The target is an NAD(P)-dependent oxidoreductase of the short-chain dehydrogenase/reductase (SDR) family, from Rhodobacterales. The site is an exposed stretch of β-sheet flanked by helices and loops rich in acidic residues, and the binder is a 125-residue nanobody. All complexes here are computer models, and the binding outcomes are predicted from them, not measured.

Target sequence: MRRFSDKTYWLVGASEGLGRALAQKMAHAGANLIISARNEERLEELAKEIDGDVSVVPMDVGDNDSVIAAAKDVGEIDGMVYLPALYWPLSAREWDSDKVLAMADVNYIGAIRVIGEILPAMVERDAGHIVLTGSLSVYRGLPGAIGYVPVKTALVSLGESMHCDLINTGVDIQVANPGYIKTRLTDKNDFKMPSLMTPEDAAERMMTHMRSDRFKKDFPFLLGLFFRSTTFFPNWLYYRIFGTKA

Starting nanobody: QVQLQESGGGLVQPGSSLRLSCAASGFKGRSLFMHWVRQAPGKGPEWVSIITYNSSTINYATSVKGRFSISRDNPSKTLYLQMNSLRPEDSAVYYCARTRRLLTGPEALKNIDYRGQGTQVTVSS

Co-folded model of the target and the binder:
Amino acid sequence: MRRFSDKTYWLVGASEGLGRALAQKMAHAGANLIISARNEERLEELAKEIDGDVSVVPMDVGDNDSVIAAAKDVGEIDGMVYLPALYWPLSAREWDSDKVLAMADVNYIGAIRVIGEILPAMVERDAGHIVLTGSLSVYRGLPGAIGYVPVKTALVSLGESMHCDLINTGVDIQVANPGYIKTRLTDKNDFKMPSLMTPEDAAERMMTHMRSDRFKKDFPFLLGLFFRSTTFFPNWLYYRIFGTKA
Amino acid sequence: QVQLQESGGGLVQPGSSLRLSCAASGFKGRSLFMHWVRQAPGKGPEWVSIITYNSSTINYATSVKGRFSISRDNPSKTLYLQMNSLRPEDSAVYYCARTRRLLTGPEALKNIDYRGQGTQVTVSS
């Protein structure tokens, strides 16, 4: 279906976890990569490990001037994958405005900053590929997730609106909704995570989705089915199950 | 096979101009960050200039700023260095080079992943 050989992809949020694993798999598939994240040292380590053509462009998605400067250095690309995910488990009972705002800025506004620098040129030349990383958690609100779930839901909604606008153009938009991935972010969780994936497994599922013509993919499949099913619960049942006890 | 091939060097008088060329071949992707570096006899390497793929960022060493101009032609995969008002202290072997990220000065020198064999520039009365 879609081929990555001789294509230039900008991976935003590539320094660790899913992004790092995806960079390695895409380079192995013949993509020319530009990798971005705040942590320059991790990016350079990744670049040395990749057997392929990789350029490093450090960027802070929370800083508009940083994004503008990076996008100029990156230039014309065939596709972009948005992977940053800042995460703290937070309850509304212990509201932390700084963390909530930081998650919104990185996980959602940051995507808007990057899209704004690349999408107009893609539309003008009628060619491009944008992949947004959502979450299985976007289907219904979850306890302890006041900073993370809302912004991932916003990001998926953005992807849906973009798909509506771009469906009859040469610009493709995709959304991927992974479940739990063993990363430094999920190490902050002290609950049992069902169907935990390695970053390598999640990256392979991401690659399969990116090759396809499908707009959205939830993985792993059975966990995705479970989260989607909660949209059918009446409110009284949902909050009885997922509500935090007094 | 990745190759960088410099040309255009020679013997010139002080105040003269030269234009160096660097032909790149064998790179799979874009070379986002291209440099000129030089090495005078008996001295360590010195970073001269950087240019990004779209020429959006261009920087020079203070020793050459205002006299040297870097440019590139992406369709032909060629990098250029226009050297004006040449001085005897500009005499060196000039190399084109690549880094994987935007660097200047000594940091760029540490992070060169490909370098050509060089072209000799001699400025002498």

Numbering runs sequentially along each chain and follows no antibody scheme. At the start, binder Arg100 in CDR3 pairs its backbone with that of target Val56, while Arg98 and Arg101 form salt bridges. CDR1 lies against the sheet, and CDR2 reaches target Lys72 and Asp73. Each trial edits the reference, meaning the best design so far, and is compared with it.

## Trial 1: Positions 28, 29, 100 and 101

The edits are Lys28→Ser, Gly29→Arg, Arg100→Ser and Arg101→Asn. Lys28 grazes target Asn32 and Asp53, and the Gly29 backbone hydrogen-bonds to that aspartate. Arg100 bonds to the target backbone at Val54 and Val56, and Arg101 pairs with target Glu40 and Glu44.

The variant is predicted to bind much more weakly and cannot be placed reliably. Losing the CDR3 arginines beside an acidic helix is a plausible cause, though no edit is isolated.

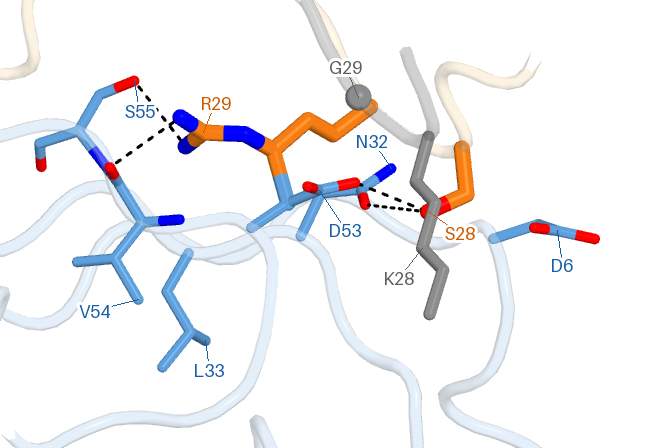
Gly29→Arg and Lys28→Ser near target Asn32 and Asp53, with old side chains gray, new ones orange and target residues blue. Dashes in these pictures mark polar contacts in a single prediction; the description keeps to bonds found in a majority of the models.

## Trial 2: Positions 53 and 107

Tyr53→Asn and Glu107→Asp change binder residues that have no persistent contact with the target.

The pair is computed to be unfavorable. The resulting pose is uncertain, and the contacts offer no explanation.

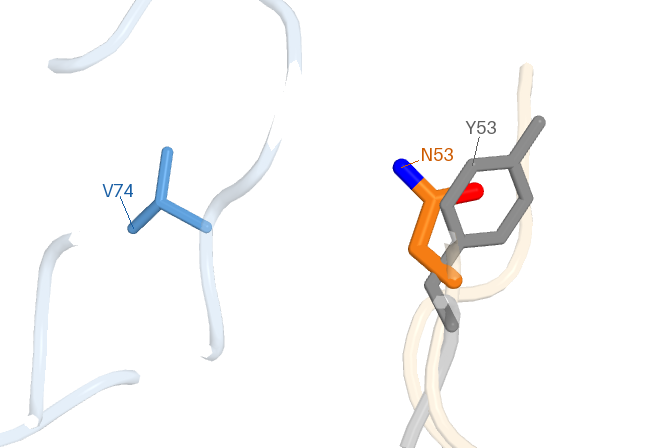
Tyr53→Asn beside target Val74.

## Trial 3: Positions 28 and 57

Lys28→Thr shortens the lysine that brushes target Asn32 and Asp53. Thr57→Val replaces a hydrogen-bond partner of target Asp73.

These edits are expected to reduce affinity, and no dependable pose emerges. Valine has threonine's shape without its hydroxyl, so a lost hydrogen bond may contribute, as may the lost positive charge.

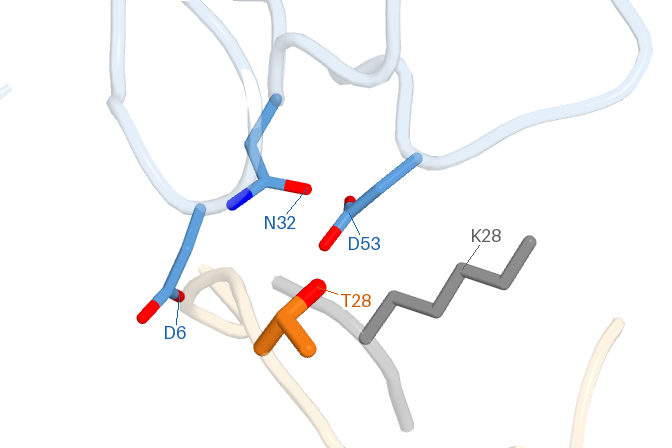
Lys28→Thr with target Asp6, Asn32 and Asp53.

## Trial 4: Positions 32, 33, 101 and 102

This trial combines Leu32→His, Phe33→Asn, Arg101→Glu and Leu102→Lys. Leu32 rests on target Ile34 and Ser55, and Phe33 on target Val57. Arg101 engages the helix glutamates, while Leu102 only skims the surface.

The set is predicted to be strongly deleterious, with no well-defined complex. Probably the polar replacements weaken the hydrophobic patch, and target Glu40 and Glu44 repel the new glutamate.

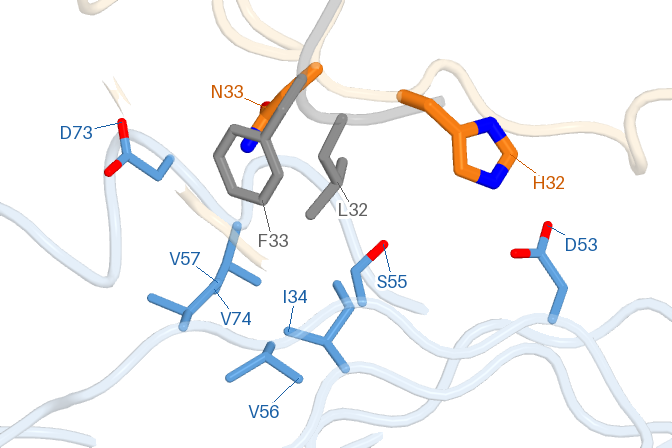
Leu32→His and Phe33→Asn, laid onto the reference pose, near target Ile34, Ser55 and Val57.

## Trial 5: Positions 28, 30, 98 and 103

Here the edits are Lys28→Tyr, Arg30→Pro, Arg98→Leu and Leu103→Lys. Arg30 bonds to the backbone of target Glu76, and Arg98 forms a salt bridge with target Asp53. Lys28 is peripheral, and Leu103 makes no lasting contact.

Predicted binding is far weaker, so the starting design remains the reference. The pose is unresolved, but leucine cannot keep the salt bridge and proline may distort CDR1.

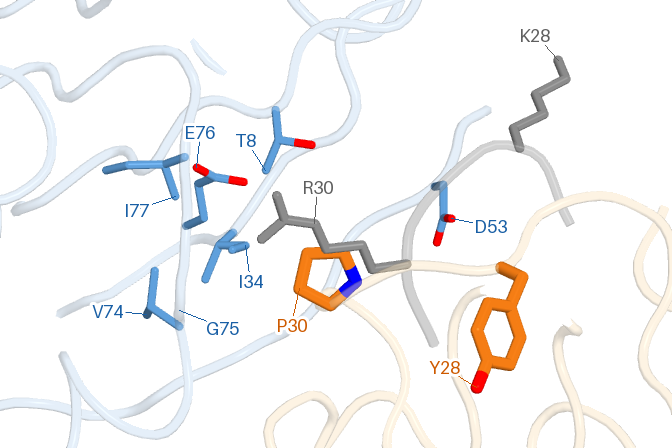
Arg30→Pro and Lys28→Tyr, laid onto the reference pose, near target Asp53 and Glu76.

## Trial 6: Positions 30 and 111

Arg30→Asn shortens the residue that lies against target Glu76 and bonds to its backbone. Asn111→Ser alters a position with no stable target contact.

The pair is predicted to be beneficial, and both edits enter the reference. Asn30 keeps the hydrogen bond without the packing, and Ser111 stays out of contact. A compact amide may make that bond at a lower entropic cost than a flexible arginine, although the edits cannot be separated.

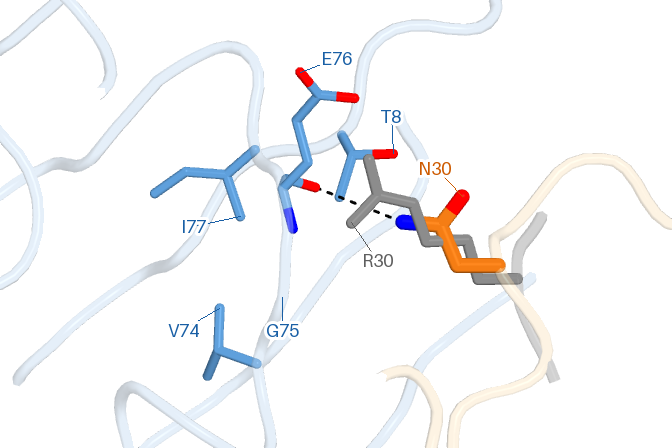
Arg30→Asn beside target Val74, Gly75 and Glu76.

## Trial 7: Positions 32, 52, 53 and 101

Leu32→His, Thr52→Leu, Tyr53→Ala and Arg101→Ser span all three CDRs. Leu32 sits against target Ile34, Ser55 and Val74, Thr52 and Tyr53 lightly touch target Asp73, and Arg101 bridges to target Glu40 and Glu44.

The combination is computed to be highly unfavorable and yields no trustworthy pose. As in trial 4, losing both the leucine's packing and the arginine's charge is a likely reason.

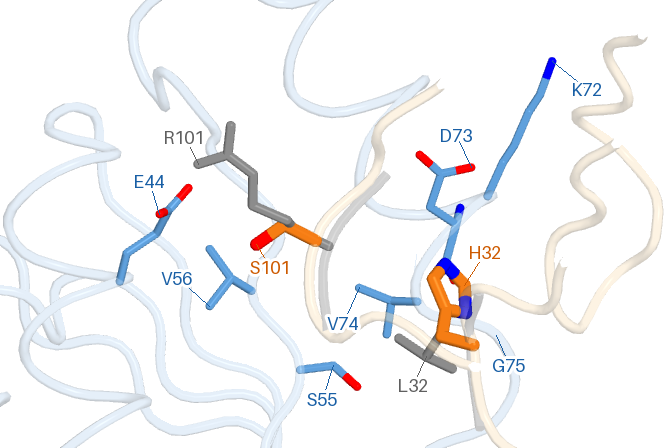
Leu32→His and Arg101→Ser, laid onto the reference pose, with target Glu44, Ser55 and Val74.

## Trial 8: Positions 103 and 106

Leu103→Ser and Pro106→Glu make CDR3 more polar. Neither original residue touches the target consistently.

This variant is predicted to bind more tightly and becomes the reference. The new residues make no steady contact either, so the interface does not explain the gain. An effect on loop conformation is possible.

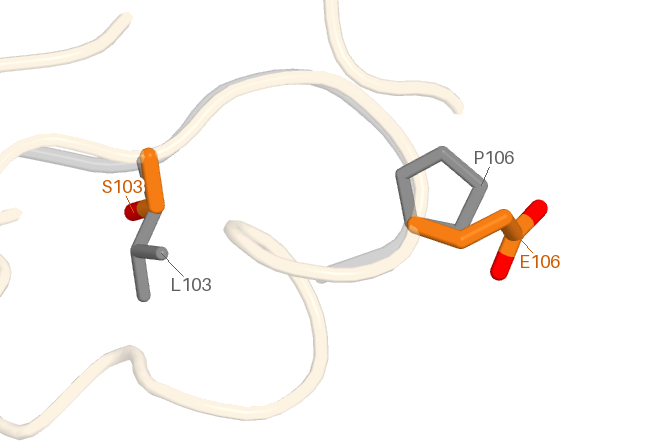
Leu103→Ser and Pro106→Glu, with no target residue close enough to draw.

## Trial 9: Positions 31, 53, 54 and 107

The edits are Ser31→Leu, Tyr53→Asn, Asn54→Ser and Glu107→Asp. In the reference, Tyr53 leans on target Gly75 and Asn54 bonds to the backbone of target Lys72. Ser31 and Glu107 have no regular partner.

The set is expected to enhance affinity, and all four edits are carried forward. Asn53 now bonds to the backbone of target Asp73, while Ser54 bonds to that aspartate and rests against target Lys72. In CDR1, Asn30 leaves target Glu76 for target Asp53 and the Leu33 backbone, as binder Gly29 loses its bond and Leu32 its contact with target Ser55.

Small polar side chains seem to fit well around target Asp73. Yet Tyr53→Asn and Glu107→Asp were computed to be unfavorable in trial 2, so either their effect depends on context or the accompanying edits outweigh it.

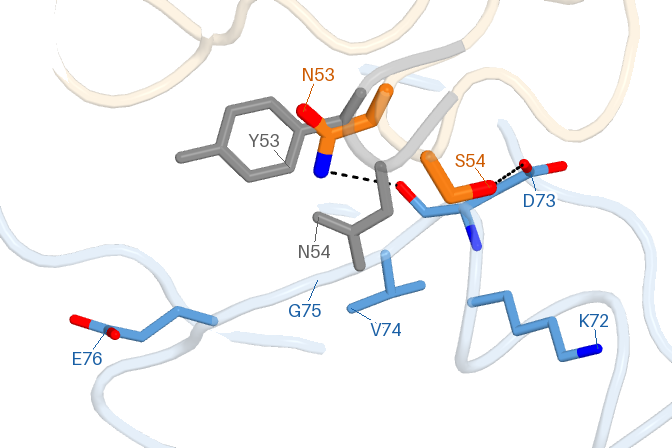
Tyr53→Asn and Asn54→Ser against target Lys72, Asp73 and Gly75.

## Trial 10: Positions 53 and 100

Asn53→Glu changes a partner of target Asp73. Arg100→Trp replaces a side chain that now bonds to the target backbone at Ala47 and Gly52.

A large loss of affinity is predicted. Trp100 keeps the backbone pairing with target Val56 and lies against target Glu44 and Ala47, but lacks arginine's side-chain bonds. Glu53 makes only glancing contact, and binder Asn30 swings back toward target Glu76. Packing apparently cannot replace those bonds, and a carboxylate near target Asp73 may add repulsion.

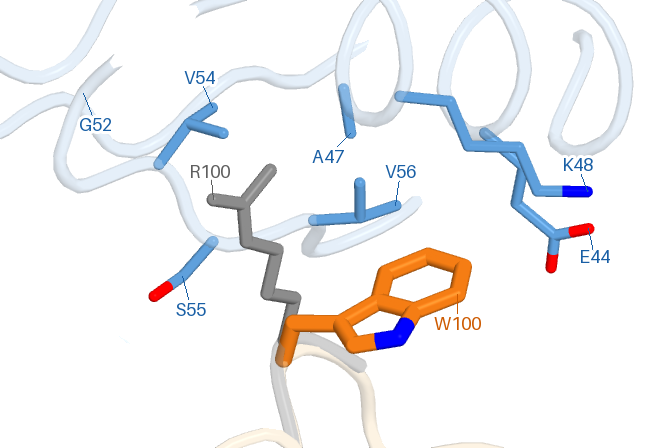
Arg100→Trp among target Glu44, Ala47, Gly52 and Val56.

## Trial 11: Positions 30 and 100

Asn30→Arg removes the amide bonded to target Leu33, Asp53 and Ser55. Arg100→Tyr removes the guanidinium that reaches target Ala47 and Gly52.

The pair is predicted to be deleterious. Arg30 returns to target Glu76, and Tyr100 packs against target Ala47 while keeping only the backbone bond to Val56. Binder Thr52 and Ser56 also lose their bonds to target Asp73. Again, an aromatic ring looks like a poor substitute where backbone carbonyls need donors, though the CDR1 edit may share the blame.

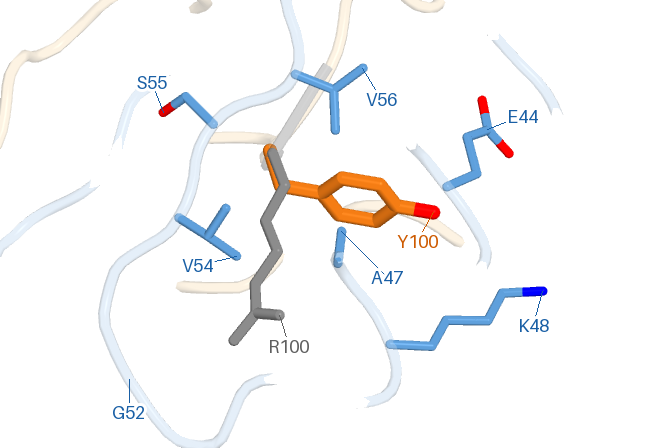
Arg100→Tyr near target Ala47, Gly52 and Val56.

## Trial 12: Positions 30, 32, 54 and 100

This trial makes Asn30→Asp, Leu32→Tyr, Ser54→Lys and Arg100→Lys. Among their target partners, Asn30 has Asp53, Leu32 has Ile34, Ser54 has Lys72 and Asp73, and Arg100 has Ala47 and Gly52.

The variant is computed to be very unfavorable, and its placement is uncertain. Asp30 would face a target aspartate and Lys54 a target lysine, suggesting repulsion. Tyr32 may be too bulky, and Lys100 keeps the charge without arginine's spread of donors.

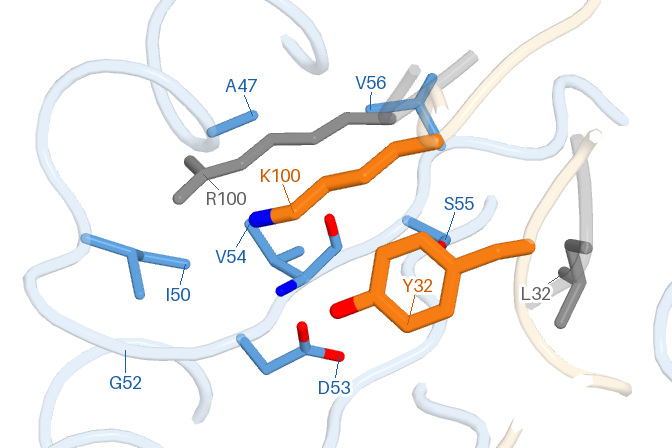
Arg100→Lys and Leu32→Tyr, laid onto the reference pose, near target Ala47, Gly52 and Ser55.

## Trial 13: Positions 54 and 103

Ser54→Asn and Ser103→Leu restore starting residues. Ser54 touches target Lys72 and bonds to target Asp73, whereas Ser103 has no steady partner.

The reversions are expected to reduce affinity sharply. Asn54 bonds to the backbone of target Lys72 instead of to Asp73, and binder Asn53 and Asn30 lose hydrogen bonds, although Arg101 regains target Glu40. The shorter serine may help seat CDR2, but the edit at 103 could also matter.

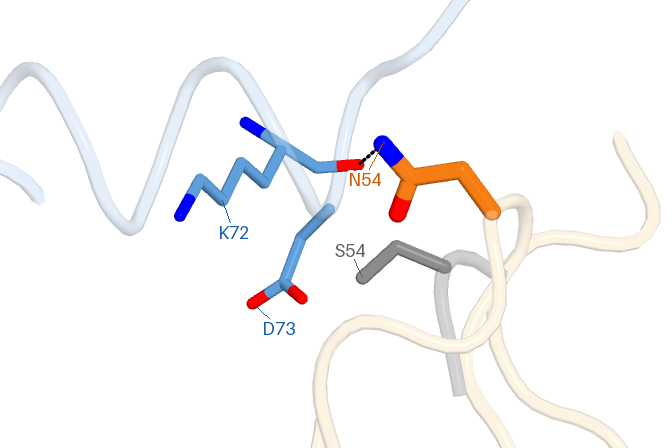
Ser54→Asn beside target Lys72 and Asp73.

## Trial 14: Positions 29 and 30

Gly29→Arg adds a side chain where glycine just reaches target Asn32 and Asp53. Asn30→Glu replaces the partner of target Leu33, Asp53 and Ser55.

This design is predicted to bind far more weakly. Arg29 forms a salt bridge with target Asp53 and bonds to target Ser55, but Glu30 hardly contacts anything. Binder Lys28 trades its backbone bond to target Asn32 for a salt bridge with target Asp6. The new ion pairs seemingly fail to repay the loss of the asparagine's close hydrogen bonding.

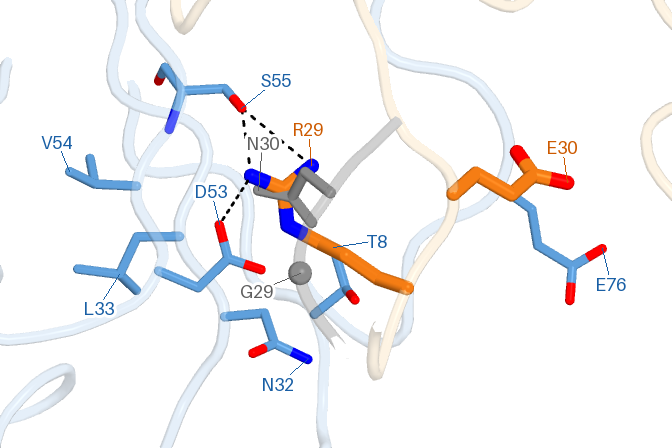
Asn30→Glu and Gly29→Arg, with the old binder laid onto the new pose, near target Asp53, Ser55 and Glu76.

## Trial 15: Positions 33, 52, 98 and 101

The edits are Phe33→Leu, Thr52→Pro, Arg98→Ser and Arg101→Val. Phe33 covers target Val57, Thr52 bonds to target Asp73, and the arginines pair with target Asp53 and Glu44, respectively.

Together they are predicted to be severely deleterious, leaving no credible pose. Stripping partners from these acidic residues at once is the probable cause.

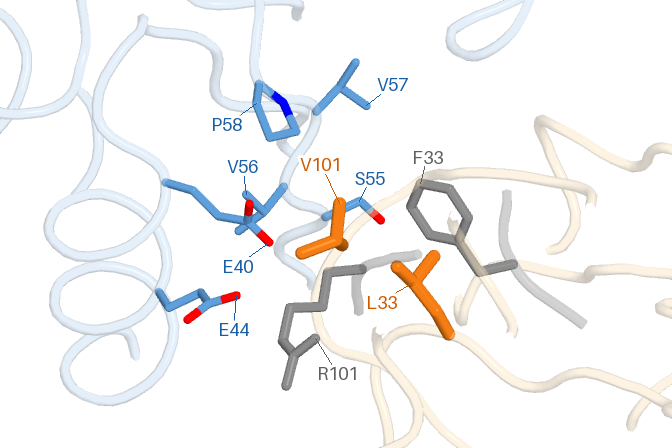
Arg101→Val and Phe33→Leu with target Glu40, Glu44 and Val57.

## Trial 16: Positions 30, 33, 53 and 55

Asn30→Arg, Phe33→Tyr, Asn53→Tyr and Ser55→Gly alter CDR1 and CDR2. Asn30 bonds around target Asp53, Phe33 rests on target Val57, and Asn53 holds target Asp73. The binder's Ser55 has no consistent contact.

Computed affinity falls steeply, and the reference stands. Arg30 bonds to the target backbone at Lys72 and Tyr33 at Val56, while the Tyr53 backbone bonds to target Asp73. Binder Leu32 loses target Ile34, and Arg100 loses its bond to target Ala47, suggesting that the larger side chains shift the binder's seating.

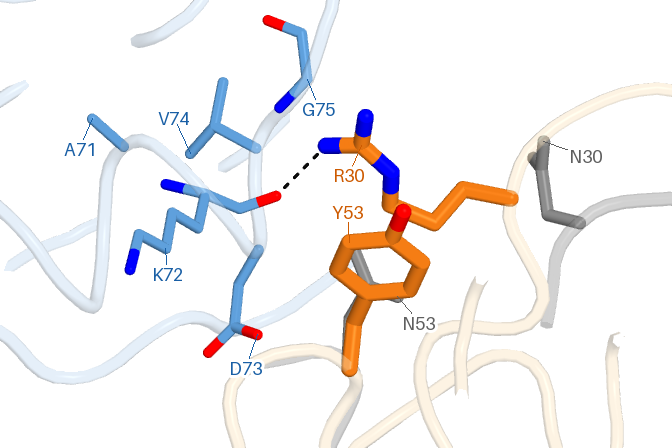
Asn30→Arg and Asn53→Tyr, with the old binder laid onto the new pose, near target Lys72 and Asp73.

## What the target wants

The best design comes from trial 9 and is predicted to bind much more tightly than the start, with a confidently modelled interface. It carries Arg30→Asn, Ser31→Leu, Tyr53→Asn, Asn54→Ser, Leu103→Ser, Pro106→Glu, Glu107→Asp and Asn111→Ser.

Final nanobody: QVQLQESGGGLVQPGSSLRLSCAASGFKGNLLFMHWVRQAPGKGPEWVSIITNSSSTINYATSVKGRFSISRDNPSKTLYLQMNSLRPEDSAVYYCARTRRLSTGEDALKSIDYRGQGTQVTVSS

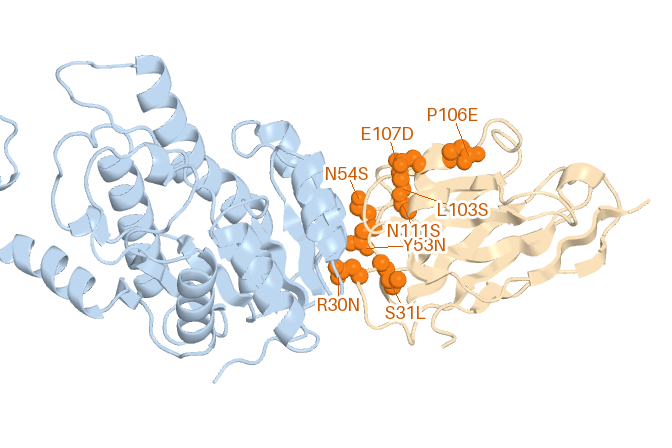
The final complex, with the target pale blue, the binder pale orange and side chains that differ from the start as orange spheres.

The predictions favor short, neutral hydrogen-bonding side chains in CDR1 and CDR2. Binder Asn30 engages target Leu33, Asp53 and Ser55, while binder Thr52, Asn53, Ser54 and Ser56 surround target Asp73. Hydrophobic Leu32 and Phe33 cover target Ile34 and Val57.

In CDR3 they favor arginines: Arg98 for target Asp53, Arg101 for target Glu44, and Arg100 for the target backbone at Ala47 and Gly52, with its own backbone paired to Val56. Polar residues at binder positions 103 and 106 are also favored as a pair, for reasons the contacts do not reveal.

The predictions argue against long or acidic residues at binder position 30, aromatics at 100, like charges facing each other, and removal of the CDR3 salt bridges. Because every trial combines edits, each single-position preference remains an inference.